User: How does a small protein grip a site that combines an exposed strand, greasy side chains and scattered charges of both signs? The target is a bacterial regulatory protein of the MerR family, from Pseudomonadota.

Target sequence: MNNLTVLTGIIVEENDCFTLAELSRACDMPAEWILALVEEGVIEPVGSEDGHWQFSGRCLRRVRIIQRLESDLGLNLAGAALALELLEEVESLRNRIAVLER

Starting 66-residue minibinder: SFYEDLEELLREFRDIKRNEKDPDEIERKLREKYDEFARKYPGRVELEIKRVGDRVIVFFWVPLNN

The two are predicted to dock like this:
């Protein structure tokens, strides 16, 4: 039985706003890579300021989880994006179960 | 409990970031608080700090199957 270590992330700056350039630097990825995630619907900007997209810390969290799924498990982008959605659904279901068991 | 202590750690991290302006000092204080937490709960949480200019961005990584 393997003890696969699959990590999920908590970001302290969950509600902070980040520019595209800041996301690019925080993830060590070109801005074009971030934009591809927007095109695929993996993340969405929370707004635009002076013609520049703004992203929440929740977006940065999702990007970093995808990156760790790729690096830790060897998934390609599509696989990491699917895994992220499944992980979020599991978290949602666990929260609902905890409420029902009250 | 672990989750209550983790929530307290998050609050302490937010307080440090609110009350301190120097990113080097922020990082030092955050790592000090994390080290205290990690002695109580070894191996339960990984700390990751990213520096983007003067911004200090903080992740806690928690095993899903732990």
């Amino acid at each position: 039985m393997n003890n696969l270590t699959v990590l999920t992330g908590i970001i302290v700056e969950e509600n902070d706003c980040f520019t595209l350039a800041e996301l690019s630097r925080a993830c060590d990825m070109p801005a074009e890579w971030i934009l591809a995630l927007v095109e695929e619907g993996v993340i969405e900007p929370v707004g635009s300021e002076d013609g520049h997209w703004q992203f929440s810390g929740r977006c940065l969290r999702r990007v970093r989880i995808i990156q760790r799924l790729e690096s830790d498990l060897g998934l390609n982008l599509a696989g990491a994006a699917l895994a992220l959605e499944l992980l979020e659904e599991v978290e949602s279901l666990r929260n609902r179960i905890a409420v029902l068991e009250r | 409990s672990f989750y209550e202590d983790l929530e307290e750690l998050l609050r302490e991290f937010r307080d440090i970031k609110r009350n301190e302006k120097d990113p080097d000092e922020i990082e030092r204080k955050l790592r000090e608080k994390y080290d205290e937490f990690a002695r109580k709960y070894p191996g339960r949480v990984e700390l990751e700090i990213k520096r983007v200019g003067d911004r200090v961005i903080v992740f806690f990584w928690v095993p899903l199957n732990n």

Expert: It needs backbone hydrogen bonds, nonpolar packing and matching charges together. Here the binder's second strand and the following loop pair with the target from Val6 to Val12, with salt bridges on the flanks. All structures and binding outcomes discussed here are computed, not measured.

User: What about p.Glu46Thr/p.Leu64Ser? Binder Glu46 forms a salt bridge with target Arg68, and Leu64 packs against target Val6, Thr8 and Leu87.

Expert: This variant is predicted to weaken binding. Thr46 finds no stable partner, while Ser64 hydrogen-bonds to Val6 but loses Thr8 and Leu87. Either the missing charge or the smaller nonpolar surface could be responsible.

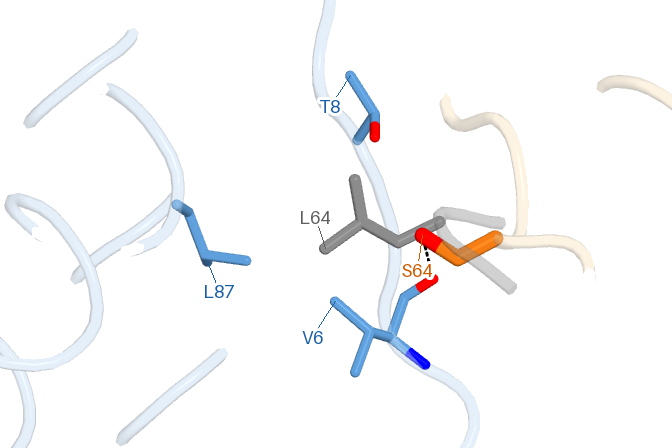
Binder p.Leu64Ser near target Val6, Thr8 and Leu87, with the old side chain gray, the new one orange and target residues blue. In every panel, a dashed line is a polar contact in that particular model; the text goes by what most predictions agree on, which may be fewer bonds.

User: And p.Leu64Trp/p.Asn65Arg? That replaces the same leucine, plus an asparagine that only grazes target Thr5.

Expert: Predicted affinity increases, and this becomes the baseline. Trp64 keeps the leucine's contacts and reaches target Glu91, while Arg65 makes a backbone hydrogen bond to target Arg94. The broad indole plausibly covers more surface, though either mutation could supply the gain.

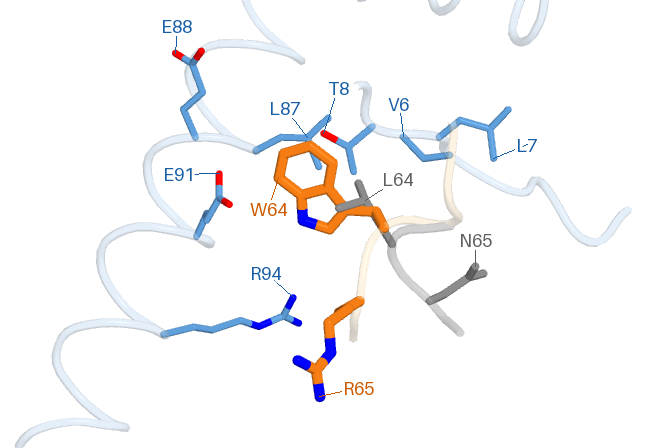
Binder p.Leu64Trp/p.Asn65Arg with target Val6, Thr8, Leu87, Glu91 and Arg94.

User: How does p.Leu10Tyr/p.Pro63Ala fare? Binder Leu10 rests on target Ile10, and Pro63 on target Thr5 and Leu7.

Expert: It scores below the baseline. Tyr10 adds contact with target Val12, but Ala63 hardly engages the target, and binder Arg65 loses its bond to Arg94. Removing the rigid proline may alter the adjoining loop, but the tyrosine could also be at fault.

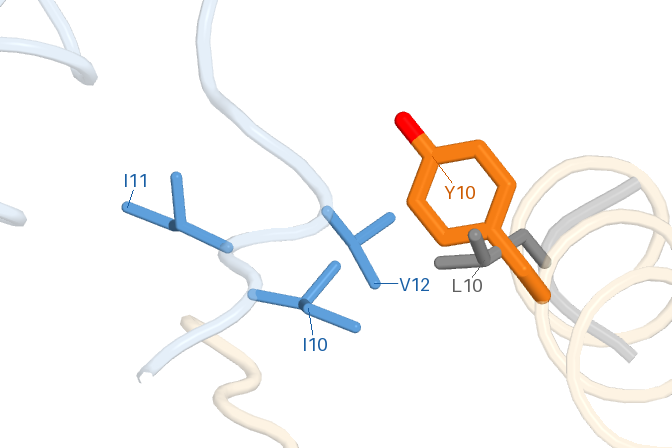
Binder p.Leu10Tyr beside target Ile10, Ile11 and Val12.

User: What happens with p.Val58Met/p.Pro63Lys? Besides that proline, it replaces a valine that packs on target Val12 and makes backbone hydrogen bonds to Val12 and Glu13.

Expert: It is predicted to impair binding severely. Met58 still touches Val12 but loses those bonds, Lys63 retains only Leu7, and binder Trp64 leaves target Leu87. Branched valine favors strand geometry, so methionine may loosen the pairing.

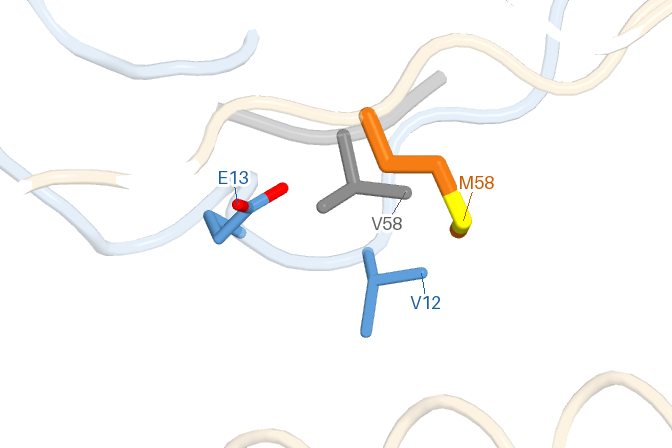
Binder p.Val58Met beside target Val12 and Glu13.

User: And p.Trp61Phe/p.Trp64Val? Binder Trp61 lies against target Leu7, Thr8, Gly9, Arg64, Ile65 and Arg68; Trp64 meets target Val6, Thr8, Leu87 and Glu91.

Expert: Predicted affinity decreases. Phe61 gives up Thr8, Gly9 and Ile65, and Val64 falls short of Glu91. The smaller side chains probably fill these surfaces less completely.

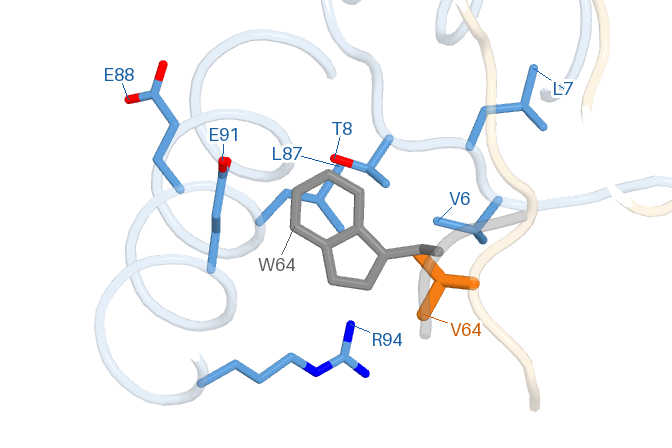
Binder p.Trp64Val with target Val6, Thr8, Leu87 and Glu91.

User: What of p.Ile57Val/p.Phe60Asn? Binder Ile57 contacts target Phe18 and Leu60, while Phe60 covers target Val12 and pairs with the backbone of target Ile10.

Expert: The variant scores far below the baseline. Val57 keeps its partners and adds target Glu13. Asn60 keeps the backbone bond, but both it and binder Val58 lose their packing on Val12. That suggests strand pairing needs nonpolar cover, although the valine's effect is not isolated.

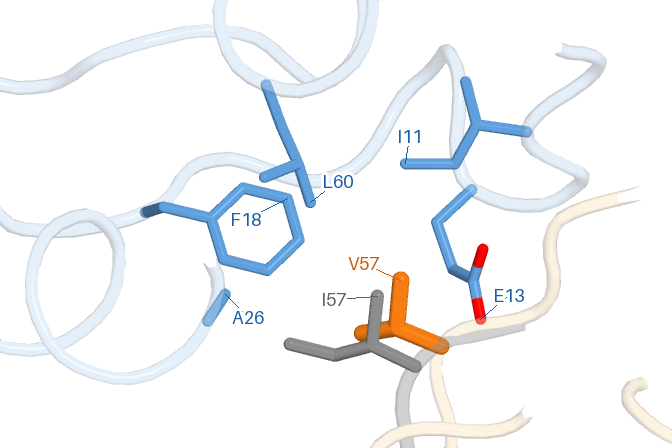
Binder p.Ile57Val near target Glu13, Phe18 and Leu60.

User: Consider p.Ile57Thr/p.Trp64Arg, which changes the isoleucine on target Phe18 and Leu60 and the tryptophan by target Val6 and Leu87.

Expert: Predicted affinity falls sharply. Thr57 loses Leu60, and Arg64 of the binder loses target Thr8 and Glu91 while bringing positive charge close to target Arg94. Polarity in a greasy patch and charge repulsion are both plausible costs.

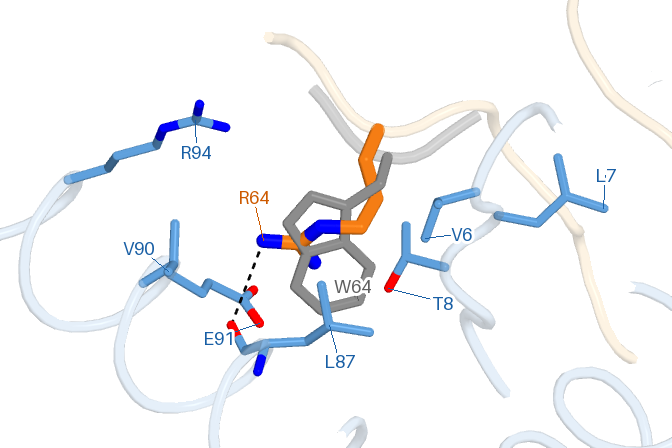
Binder p.Trp64Arg with target Val6, Leu87, Glu91 and Arg94.

User: How about p.Leu10Glu/p.Ile57Tyr? The binder's leucine lies on target Ile10, its isoleucine on target Phe18 and Leu60.

Expert: It is predicted to diminish binding greatly. Glu10 makes no lasting contact. Tyr57 adds target Val12 and a hydrogen bond to target Asp16, yet neighboring contacts with target Glu13, Glu22 and Arg25 lapse. The ring may crowd its surroundings, and glutamate is a poor partner for isoleucine.

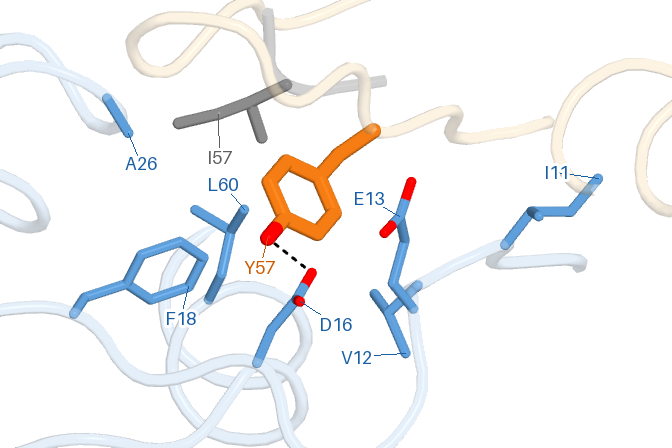
Binder p.Ile57Tyr among target Val12, Asp16, Phe18 and Leu60.

User: And p.Glu46Tyr/p.Arg55Asn? Binder Glu46 pairs with target Arg68. Arg55 forms salt bridges with target Asp16 and Glu22, bonds to the Cys17 backbone and leans on Phe18.

Expert: This scores well below the baseline. Tyr46 has no persistent partner, and Asn55 merely brushes Phe18. Losing complementary charges on both flanks is the likely cause.

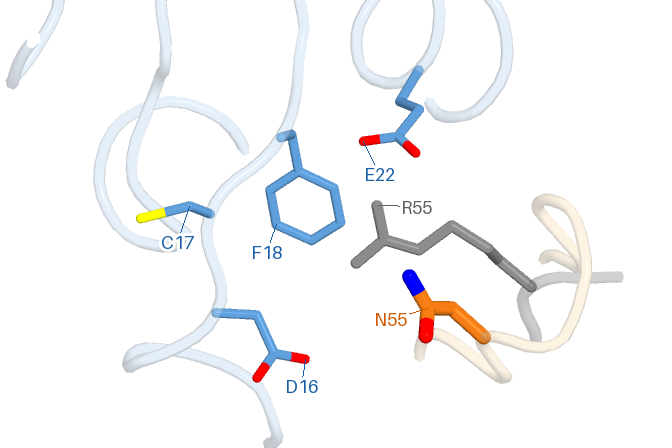
Binder p.Arg55Asn near target Asp16, Cys17, Phe18 and Glu22.

User: What does p.Val58Arg/p.Asn66Glu do? Binder Val58 sits along target Val12 and Glu13, and Asn66 scarcely reaches target Arg94.

Expert: It is predicted to weaken binding substantially. Arg58 keeps the backbone bonds and gains a salt bridge with Glu13, but binder Lys17 switches from Glu13 to target Asp16. Glu66 stays marginal. The new bridge may simply replace an old one, and the contacts do not explain so large a drop.

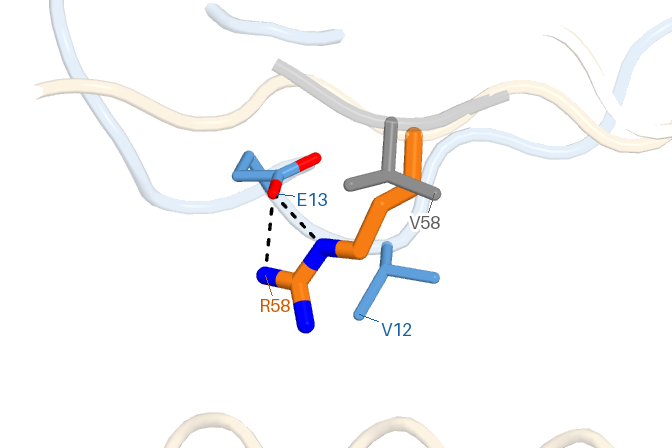
Binder p.Val58Arg beside target Val12 and Glu13.

User: And p.Phe13Asn/p.Asn66Leu? Binder Phe13 packs from the helix onto target Val12, while Asn66 skims target Arg94.

Expert: Predicted affinity decreases steeply. Asn13 still touches Val12 and Leu66 remains peripheral, but binder Val58 loses its packing and backbone bond with Val12. The phenylalanine may help hold that end of the paired strands together.

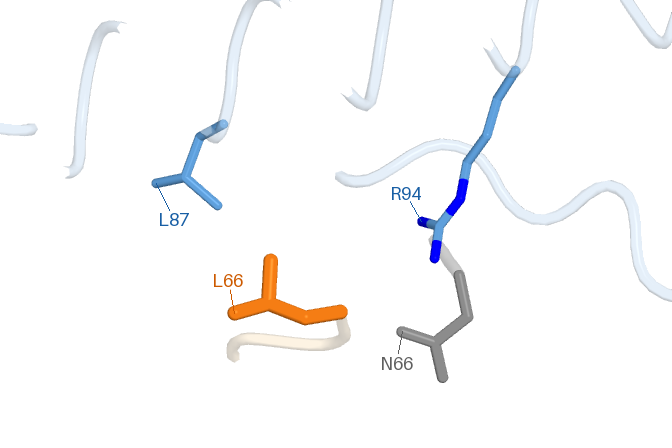
Binder p.Asn66Leu near target Leu87 and Arg94, with the old binder laid onto the new pose.

User: What about p.Arg14Leu/p.Arg55Ala? Binder Arg14 is only just in reach of target Val12, whereas Arg55 engages target Asp16, Cys17, Phe18 and Glu22.

Expert: The pair is predicted to impair binding markedly. Leu14 stays at the fringe, and Ala55 holds no steady contact. As with asparagine there, the salt bridges vanish, which points to Arg55 as an anchor, though it never changes alone.

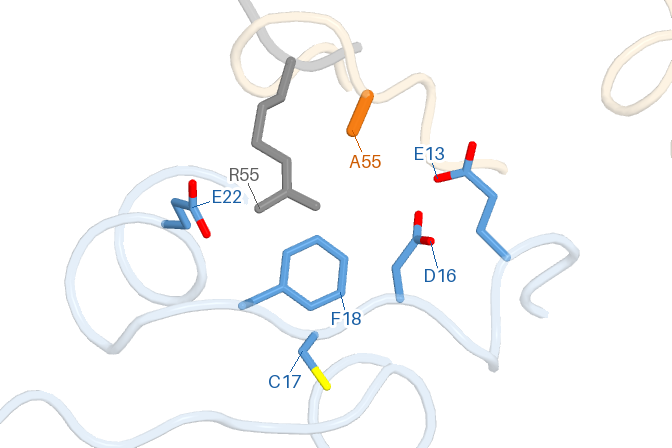
Binder p.Arg55Ala with target Asp16, Cys17, Phe18 and Glu22.

User: How does p.Lys50Arg/p.Pro63Asp compare? Binder Lys50 pairs with target Asp28 near the like-charged target Arg64, and Pro63 rests on target Thr5 and Leu7.

Expert: It is predicted to boost binding and becomes the baseline. Arg50 keeps the salt bridge, bonds to the backbone of target Ala26 and packs against Arg64, though the like charges stay close. Asp63 makes little contact, while binder Trp64 trades target Thr8 for Val90 and a backbone bond to Arg94. Arginine's broader hydrogen-bonding group or a resettled loop could explain the gain. Proline's packing is evidently dispensable in this combination.

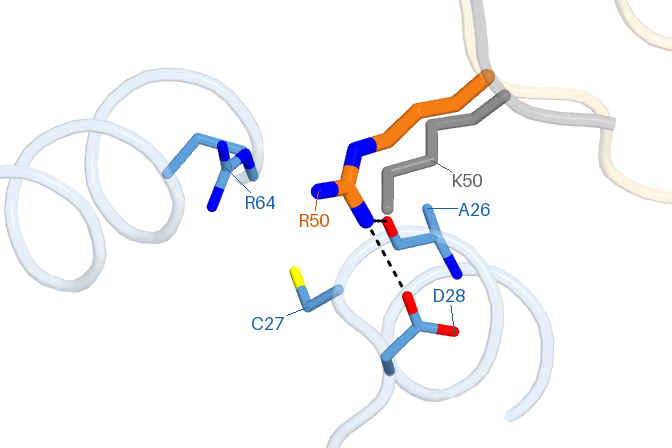
Binder p.Lys50Arg with target Ala26, Asp28 and Arg64.

User: And p.Glu48Arg/p.Phe60Glu? Binder Glu48 forms a salt bridge with target Arg64, and Phe60 lies along target Ile10 and Val12.

Expert: It scores far below the baseline, with no reliable pose from which to read contacts. Presumably arginine repels Arg64, or glutamate suits the nonpolar strand poorly, or both.

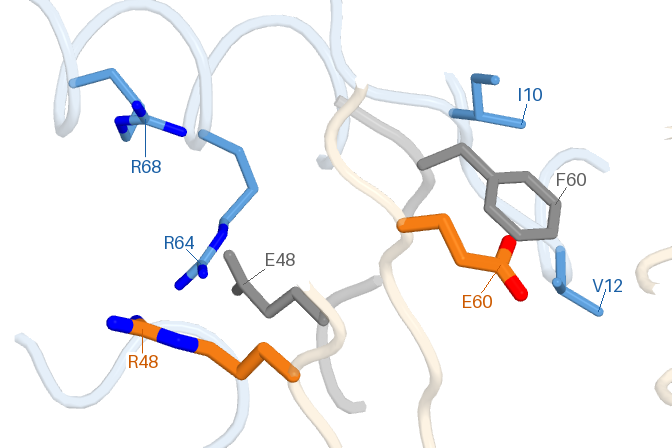
Binder p.Phe60Glu/p.Glu48Arg with target Ile10, Val12, Arg64 and Arg68.

User: What follows from p.Ile57Val/p.Phe60Trp? Binder Ile57 touches target Phe18 and Leu60, and Phe60 touches target Ile10 and Val12.

Expert: Predicted affinity drops heavily. The pose shifts: Trp60 now lies on target Leu7, Thr8 and Gly9, Val57 adds Ile10 and Val12, and binder Arg50 loses target Asp28. The larger ring may push the strands out of register, but the valine, present in another poorly scoring variant, could contribute.

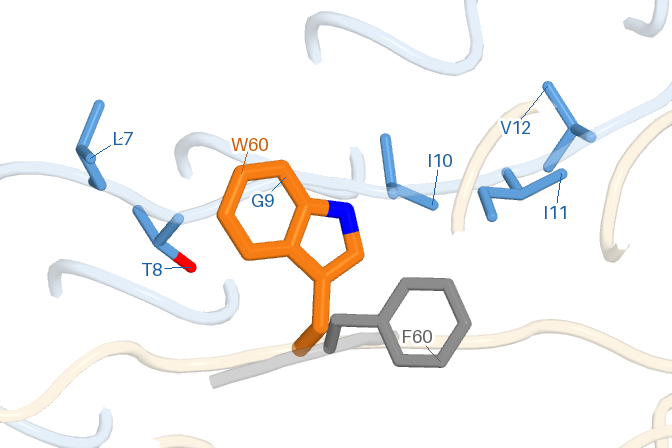
Binder p.Phe60Trp along target Leu7 to Val12.

User: And p.Arg50Met/p.Phe59Val? Binder Arg50 engages target Ala26, Asp28 and Arg64, while Phe59 packs against target Ile11, Leu60 and Arg64.

Expert: This is predicted to diminish binding. Met50 only grazes Ala26 and Arg64, and Val59 touches just target Gly9. The lost salt bridge and lost aromatic packing probably both matter.

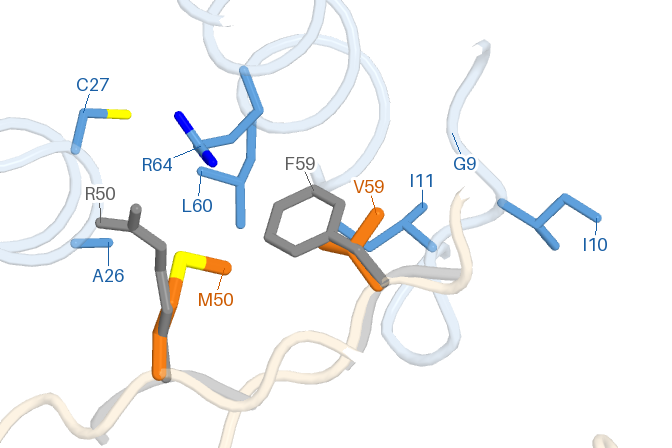
Binder p.Phe59Val/p.Arg50Met with target Gly9, Ile11, Ala26, Leu60 and Arg64.

User: Which design comes out best?

Expert: The one carrying p.Lys50Arg/p.Pro63Asp/p.Leu64Trp/p.Asn65Arg. It scores above the start and has a confidently modelled interface.

Its sequence: SFYEDLEELLREFRDIKRNEKDPDEIERKLREKYDEFARKYPGRVELEIRRVGDRVIVFFWVDWRN

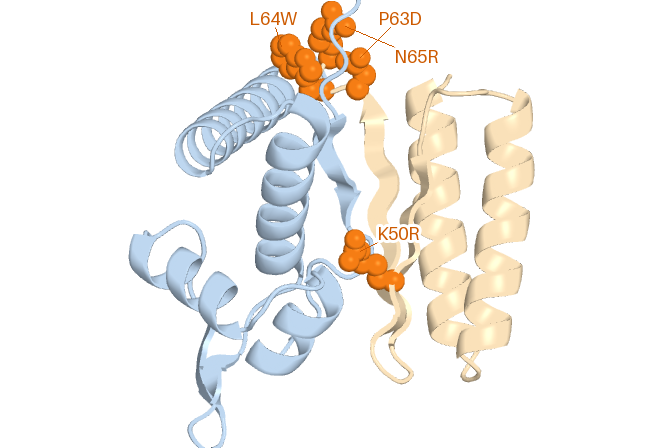
The whole final complex, with the target pale blue, the binder pale orange and side chains that differ from the start as orange spheres.

User: What does this target want from a binder?

Expert: Because the mutations come in pairs, individual preferences are inferences. The predictions favor a binder strand paired with the target's backbone through positions 58, 60 and 62, continuing to loop position 64. They favor Ile57 against target Phe18 and Leu60, compact Val58, aromatic Phe59, Phe60 and Trp61, and a large nonpolar Trp64 near target Val6 and Leu87. From the binder's helix, Leu10 and Phe13 cover target Ile10 and Val12.

On the flanks, they favor binder Arg55 facing target Asp16 and Glu22, Arg50 facing target Asp28, and Glu46 and Glu48 facing target Arg68 and Arg64. They disfavor removing those charges, shrinking the aromatics, putting polar groups on the nonpolar patches, and adding bulk at binder positions 57, 58 or 60, even when it brings new contacts.